# Fitting a helical minibinder to a bacterial toxin

The surface this binder covers, on a toxin from Enterobacteriaceae, consists mainly of a loop carrying a tryptophan and a neighbouring helix that mixes charged and hydrophobic side chains. The binder, 85 residues long, lays two helices across it.

Target sequence: MKTLPATTPQTAKLCLTSADTWQMLLTRLLEQHYGLTLNDTPFSDETVIKEHIDAGIPLADAVNFLVDKYALVRIDRRGLSWQEQSSYLRLVDTQRTIKVIELWLFGVMM

Starting binder sequence: SDLLEMLEISLKELERAETILIEEEESYLKKLEEKMKRSAGDPEKMEKLRRIKEEIRGYYAEEMKETKEMMEDIRRMIEIVRRNN

Backbone model:
């Protein structure tokens, strides 16, 4: 597990847009919701990560592209009879994971 | 500050999540109401549909509660960051 960098405010800014932060968020999302590691995806390659960041592709869109391309299935589905089941990453899933990073940054900067 | 900007963006994204949860619940309840109209003469089926209604409401109440708790946490962080600047 990667640790967040010990940081000044300038480093925290870089972490929000850095390959390391993006990769860490992807790792957490893929493991938690799909049971995958980065090595199961093209995002094990930092060049691929940097290309996505440079293109401005949102993190959730990158995950959902993988969901479509590889027909991924959620491992955290509850199977409720009335609920249409979707394999896509939801907005709240991404925000929960981002909040972990925000809490860490808040503690470091305060 | 960059932390403040990040927190403000997250708050806006959570407000969108709130809207999505409301719309999803409304959609499921509308579909359920249509099923209930088709089942008006079947008391056993009506009771099953009523239980499903409570499940839908309970699910979205819990999802909304969590979303609002995240938003409140972020609002408190914003307030503290602003006060210390």
């Amino acid at each position: 597990m990667k640790t967040l960098p010990a940081t000044t405010p300038q480093t925290a800014k870089l972490c929000l847009t850095s390959a390391d932060t993006w990769q860490m968020l992807l790792t957490r999302l893929l493991e938690q919701h799909y049971g995958l590691t980065l090595n199961d995806t093209p995002f094990s390659d930092e060049t691929v990560i940097k290309e996505h960041i440079d293109a401005g592709i949102p993190l959730a869109d990158a995950v959902n592209f993988l969901v479509d391309k590889y027909a991924l299935v959620r491992i955290d589905r509850r199977g409720l009879s009335w609920q249409e089941q979707s394999s896509y990453l939801r907005l709240v899933d991404t925000q929960r994971t981002i909040k972990v990073i925000e809490l860490w940054l808040f503690g470091v900067m305060m | 500050s960059d932390l403040l900007e990040m927190l403000e963006i997250s708050l806006k994204e959570l407000e969108r999540a709130e809207t999505i949860l409301i719309e999803e619940e409304e959609s499921y309840l509308k579909k359920l109401e249509e099923k209930m109209k088709r089942s008006a003469g079947d008391p056993e089926k009506m009771e099953k549909l009523r239980r499903i209604k409570e499940e839908i409401r309970g699910y979205y109440a819990e999802e909304m509660k969590e979303t609002k708790e995240m938003m409140e946490d972020i609002r408190r962080m914003i307030e503290i960051v602003r006060r210390n600047n």

All structures and binding outcomes here are computed, not measured. Each trial makes several substitutions in the baseline, meaning the best binder so far, which at first is the starting design.

## The tryptophan loop and the nearby arginines

Does Y28H+E55D+E66R+I74V affect how the binder holds the target? It seems to: predicted binding weakens greatly, and the baseline stays. The variant has no reliable placement, so only the old contacts offer clues. Binder Y28 rests against target W82 and Q83 and hydrogen-bonds to the backbone of E84, while binder E55 hydrogen-bonds to W82. Binder E66 forms a salt bridge with target R96, so arginine there could turn attraction into repulsion.

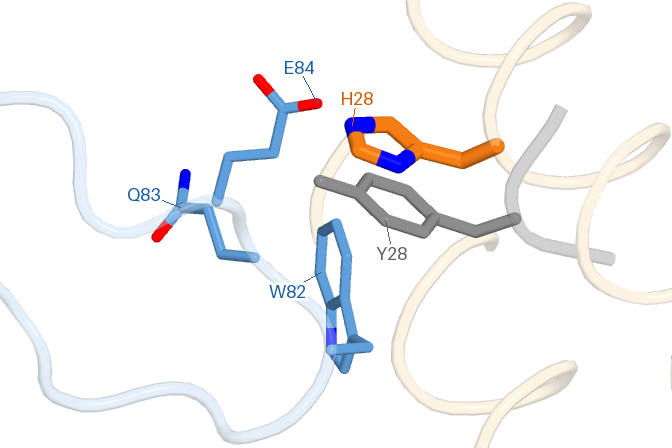
Binder Y28H beside target W82, Q83 and E84, with the old side chain gray, the new one orange and target residues blue. Only one of the repeated predictions is pictured each time, with dashes for its possible hydrogen bonds; some don't hold up in repeat predictions, and the text doesn't count them.

Is E13M+E55G+E66M predicted to strengthen or weaken binding? To weaken it sharply, so it is dropped. No trustworthy complex emerges. Methionine cannot replace the charge that binder E66 offers target R96, and glycine both removes the side chain bonded to target W82 and tends to destabilize helices. Binder E13, which lay against target L91 and Q95, changes too.

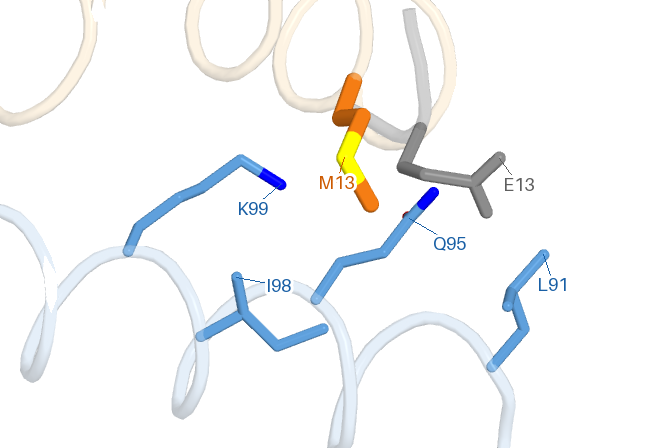
Binder E13M near target L91, Q95, I98 and K99.

Should L3I+I20M+Y28W+E63Q go into affinity maturation? No; it severely undermines predicted binding. The binder's position becomes uncertain. Tryptophan keeps a ring at binder position 28 but may be too bulky for the loop, and isoleucine reshapes the side chain touching target F106 and M109. Glutamine cannot make binder E63's salt bridges to target R90 and R96, though their importance cannot be judged from this combination.

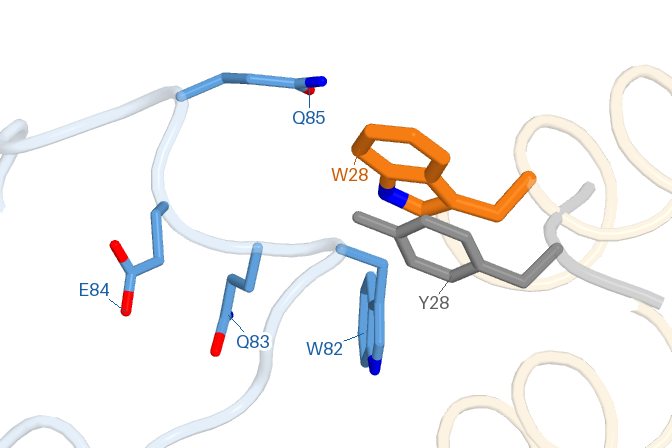
Binder Y28W beside target W82, Q83, E84 and Q85.

What is the net effect of adding D2W+L3S+K31R to the baseline? A net loss in predicted binding, so none is kept. Binder R31 preserves the salt bridge to target E84, but W2 only grazes target K13. Binder S3 loses leucine's contacts with target F106 and M109, and binder M6 leaves target L105. Serine is probably too small and polar for this hydrophobic patch.

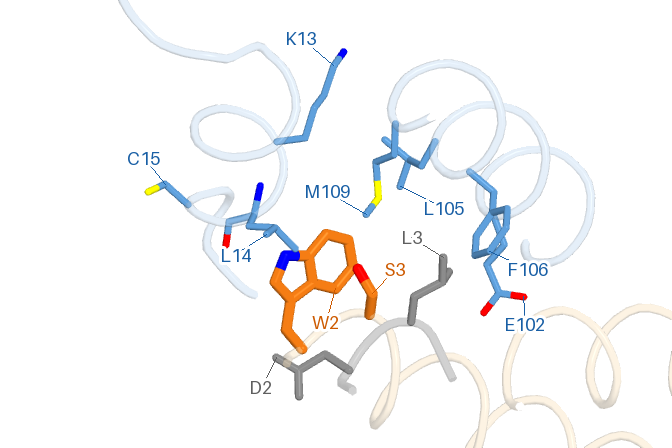
Binder D2W+L3S with target K13, L105, F106 and M109.

## Along the target helix

Does I20E+I52M+E63L+T67V lose or gain affinity? It gains predicted affinity, and all four substitutions enter the baseline. Binder E20 now lies against target L91 and hydrogen-bonds to its backbone, M52 maintains the contact with target W82, and V67, like the threonine before it, brushes target V92.

Binder L63 gives up the salt bridges to target R90 and R96, but binder E24 picks up R90, and binder Y28 adds contact with target E84. These gains may outweigh the losses, which also include binder R16's contact with target L91 and binder E55's hydrogen bond to target W82. A salt bridge can apparently be spared when other residues serve the same charges.

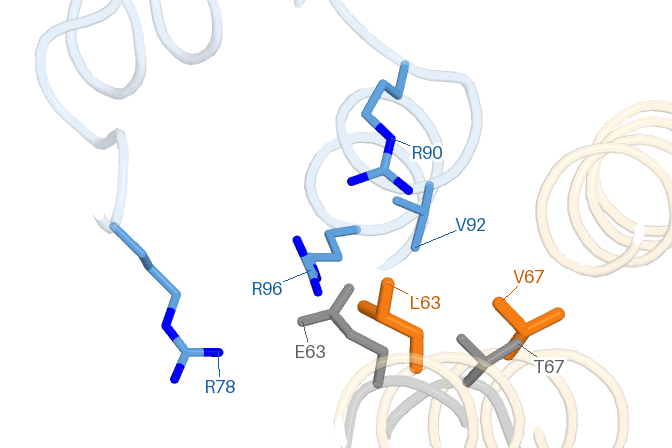
Binder E63L+T67V near target R90, V92 and R96.

Does D73L+I74T+I80T bind more tightly or more loosely than this baseline? More tightly, by prediction, and all three are carried forward. Binder L73 trades a salt bridge with target K99 for packing against K99 and L103. That lysine gains hydrogen bonds from binder T74 and S10. Binder S10 and M70 also reach target Q95, which binder E13 no longer packs against, and binder T80 stays on target F106.

Lysine has a greasy stem and a charged tip, and this arrangement plausibly suits both, although no single substitution can be credited.

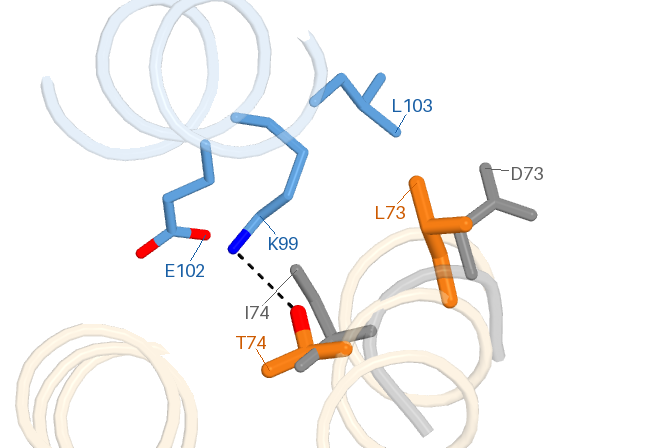
Binder D73L+I74T beside target K99, E102 and L103.

## The binder's tyrosines and the start of its first helix

Does M6Y+Y28L+Y59V alter binding? It appears to: modelled binding falls steeply, and the baseline stands. No dependable pose is found. Binder Y28 and Y59 both lean on target W82, and Y59 also touches target L80 and hydrogen-bonds to Q83 and R90. Leucine and valine offer neither ring nor hydroxyl, which may loosen the hold on the loop.

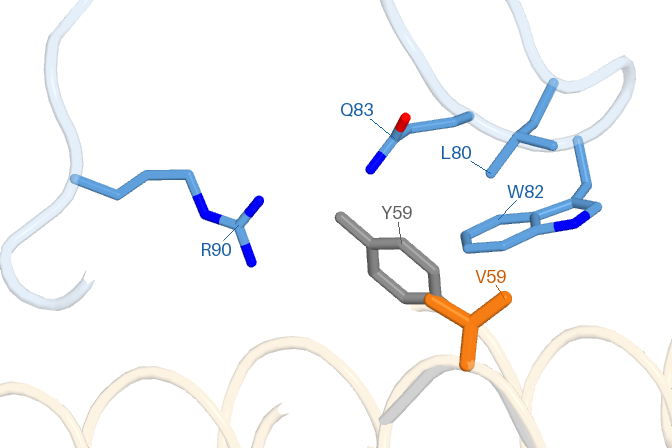
Binder Y59V, overlaid on the baseline pose, with target L80, W82, Q83 and R90.

Is E34R+Y59F+E69N+L73A expected to strengthen or weaken binding? To weaken it greatly, so it is set aside. The binder shifts, and neither its F59 nor its A73 holds a steady contact. Binder positions 34 and 69 have none before or after, so suspicion falls on the missing tyrosine hydroxyl and on the loss of leucine's packing against target K99 and L103.

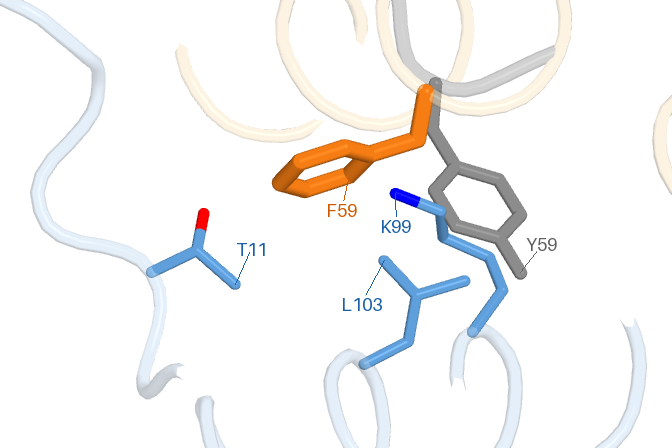
Binder Y59F, with the old binder overlaid on the new pose, and target T11, K99 and L103.

Does L3K+M6Y+S10K+M70N belong in a maturation round? No; predicted binding suffers badly. The variant cannot be placed with confidence. Binder S10 hydrogen-bonds to target Q95, K99 and E102, where a long lysine could crowd its neighbours and repel K99. Binder L3 and M70 also exchange hydrophobic packing side chains for polar ones.

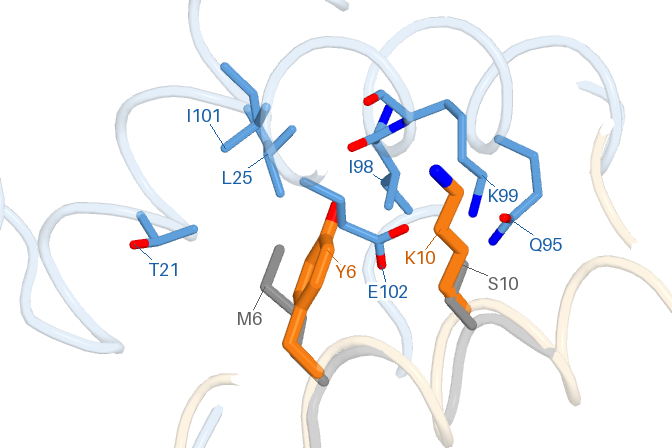
Binder M6Y+S10K, overlaid on the baseline pose, near target Q95, I98, K99 and E102.

What does L3V+E13D+K31Y do to binding overall? It brings a computed net loss, leaving the baseline unchanged. Binder V3 only skims target M109, whereas leucine reached L105, F106 and M109. Binder D13 loses the hydrogen bond to target Q95, and Y31 loses the salt bridge to target E84. The first two changes look conservative, but each removes a carbon that may be needed for reach.

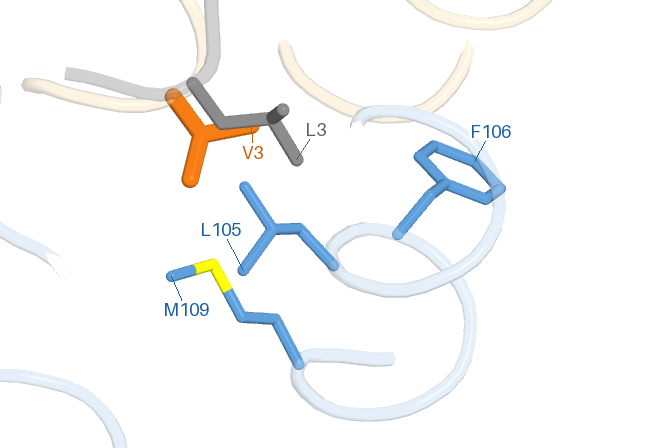
Binder L3V beside target L105, F106 and M109.

Is affinity gained or lost with L7F+E20W+Y28L+E66Q? Much of it is predicted to be lost, and the variant is discarded. With no convincing complex, the cause is uncertain. Large rings replace binder L7 and E20, which touch target E102 and L91 respectively. Binder Y28 loses its ring beside the loop, and Q66 lacks the charge that paired with target R96.

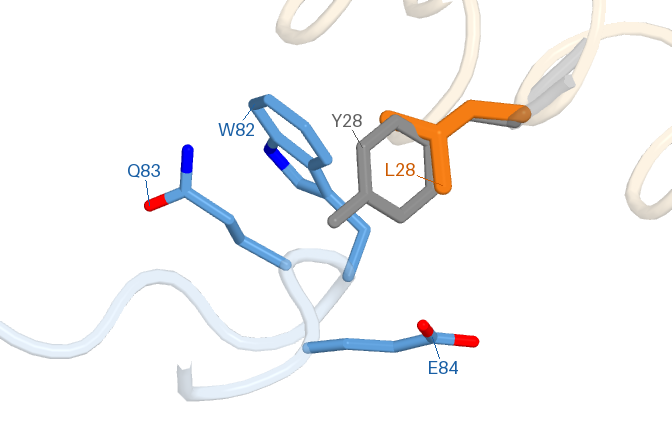
Binder Y28L, overlaid on the baseline pose, with target W82, Q83 and E84.

## The middle of the interface and its flanks

Would S10N+A17V+I56F bind more tightly or more loosely than the baseline? Far more loosely, the prediction says, so it is not adopted. Binder V17 adds contact with target V92, and F56 stays on target W82. However, binder N10 keeps only target E102 of serine's three hydrogen-bond partners, and binder Y28 loses target Q83 and its backbone bond to E84. Larger side chains may be unsettling the fit some distance away.

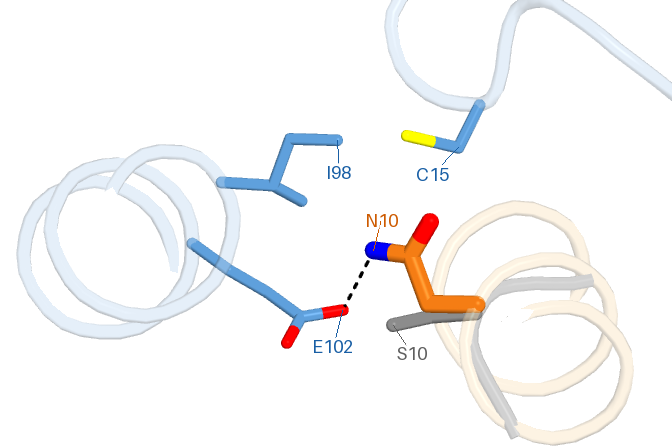
Binder S10N, with the old binder overlaid on the new pose, near target C15, I98 and E102.

Does L7R+A17R+M52L make a difference to binding? It seems to: computed binding is much weaker, and the baseline is retained. The docking becomes unreliable. Binder A17 sits against target L91, where arginine may be too large and polar. Binder R7 might in principle pair with target E102, but any such attraction fails to rescue the combination.

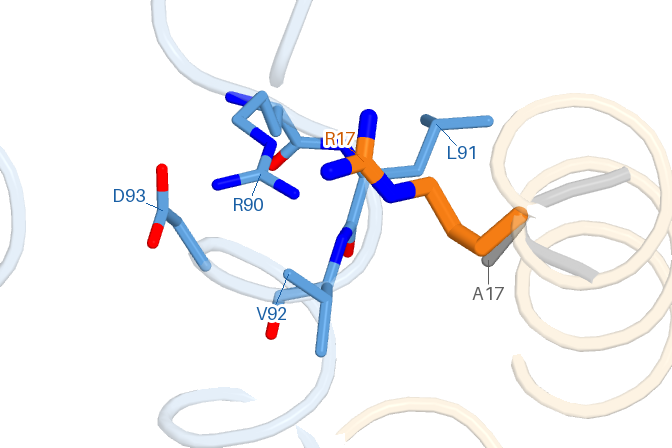
Binder A17R, overlaid on the baseline pose, near target R90, L91, V92 and D93.

Is L3Y+L7T+Y28M+Y59R predicted to tighten or weaken binding? To weaken it, so it goes no further. Binder Y3 keeps leucine's contacts and adds a hydrogen bond to the backbone of target E102, which binder T7 still touches. At the loop, binder M28 makes only glancing contact, R59 brings positive charge near target R90, and binder K31 and Y60 lose their partners. These losses probably outweigh any benefit from Y3.

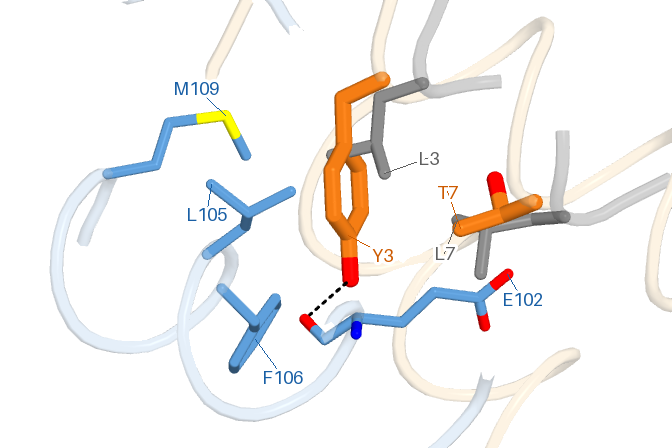
Binder L3Y+L7T beside target E102, L105, F106 and M109.

Should R16E+E55L+E66N be taken into maturation? No; it is expected to damage binding heavily. No credible arrangement of the two proteins results. Binder R16 and E55 hardly touch the target in the baseline, making the salt bridge from binder E66 to target R96 the clearest casualty. Effects on the binder's own helices remain possible.

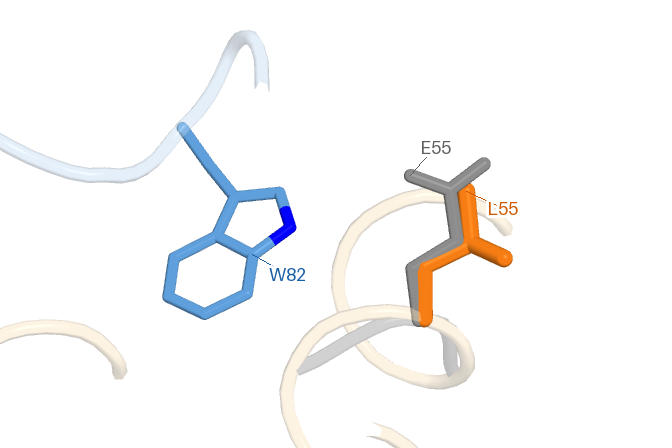
Binder E55L, overlaid on the baseline pose, beside target W82.

## The patch around target L103 and F106

What is the net result of E13D+L14Y+R16A+M77L? A large loss in modelled binding, so the baseline holds. Binder Y14 gains a hydrogen bond to the backbone of target Q95, but binder S10 loses its bonds to Q95 and K99, and D13 no longer bonds to Q95. Binder L77 touches target F106 but misses L103, perhaps because leucine lacks methionine's flexible reach.

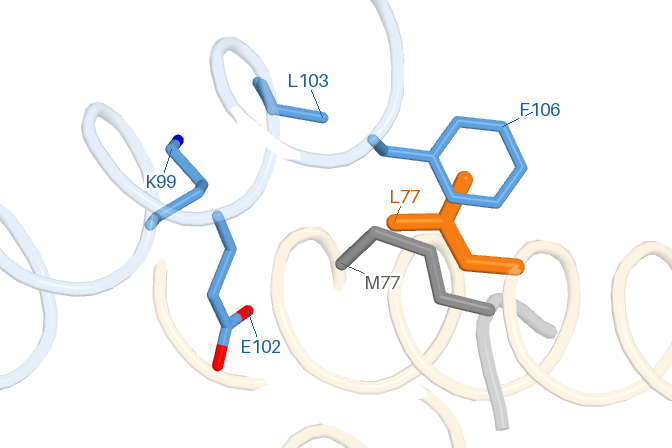
Binder M77L near target K99, E102, L103 and F106.

Does L7D+Y28H+M77L+T80I gain or lose affinity against the baseline? It loses predicted affinity and is not kept. Binder D7 puts negative charge beside target E102, and the likely repulsion may explain why binder S10 releases E102 and binder L3 loses target L105 and M109. Binder H28 retains only target W82, L77 again misses target L103, and binder I80 has no lasting contact.

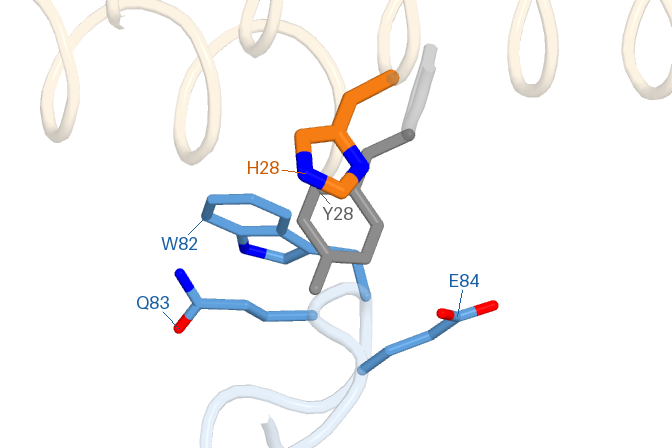
Binder Y28H beside target W82, Q83 and E84.

Does L21M+E55D+M77Q hold the target more tightly or more loosely? Much more loosely in the prediction, so the baseline remains. The bound position is left in doubt. Binder L21 and E55 only brush the target, whereas M77 lies against target L103 and F106. A polar amide probably suits that patch poorly, although the trial does not isolate it.

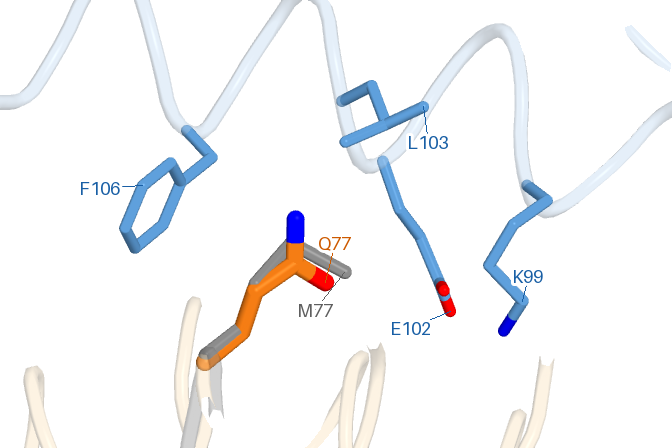
Binder M77Q, overlaid on the baseline pose, near target K99, E102, L103 and F106.

## What this surface wants

The best design combines I20E+I52M+E63L+T67V with D73L+I74T+I80T. Its predicted binding is far better than the starting design's, and its interface is modelled with confidence.

Final binder sequence: SDLLEMLEISLKELERAETELIEEEESYLKKLEEKMKRSAGDPEKMEKLRRMKEEIRGYYAELMKEVKEMMELTRRMIETVRRNN

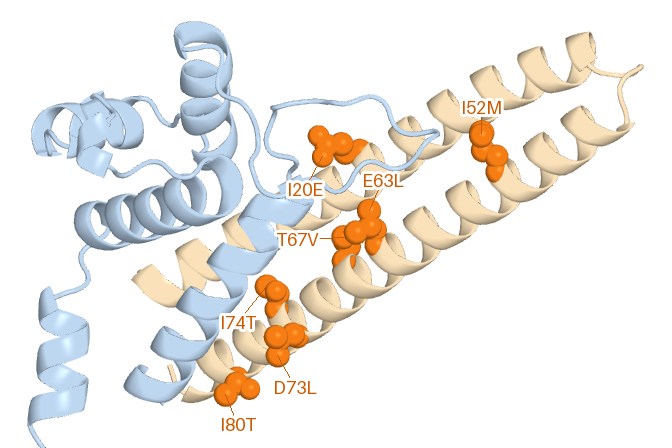
The whole final complex, with the target pale blue, the binder pale orange and side chains that differ from the start as orange spheres.

Because substitutions always come in groups, each positional preference is an inference. At the target's W82 loop, the predictions favor binder tyrosines at 28 and 59, which supply both packing and hydrogen bonds, supported by M52, I56 and Y60. They also favor matched charges: binder K31 with target E84, binder E24 with target R90, and binder E66 with target R96.

Along the target helix, they favor a small, polar binder S10 among target Q95, K99 and E102, binder E13 reaching Q95, and binder A17 and E20 against target L91. Target K99 appears best served by packing from binder M70 and L73 together with a hydrogen bond from T74. The hydrophobic patch of target L103, L105, F106 and M109 suits nonpolar side chains with enough reach, as binder L3 and M77 provide.

The predictions argue against placing like charges beside target R90, R96 or E102, enlarging binder positions 10 and 17, putting short or strongly polar side chains at 3 and 77, and replacing binder Y28 or Y59.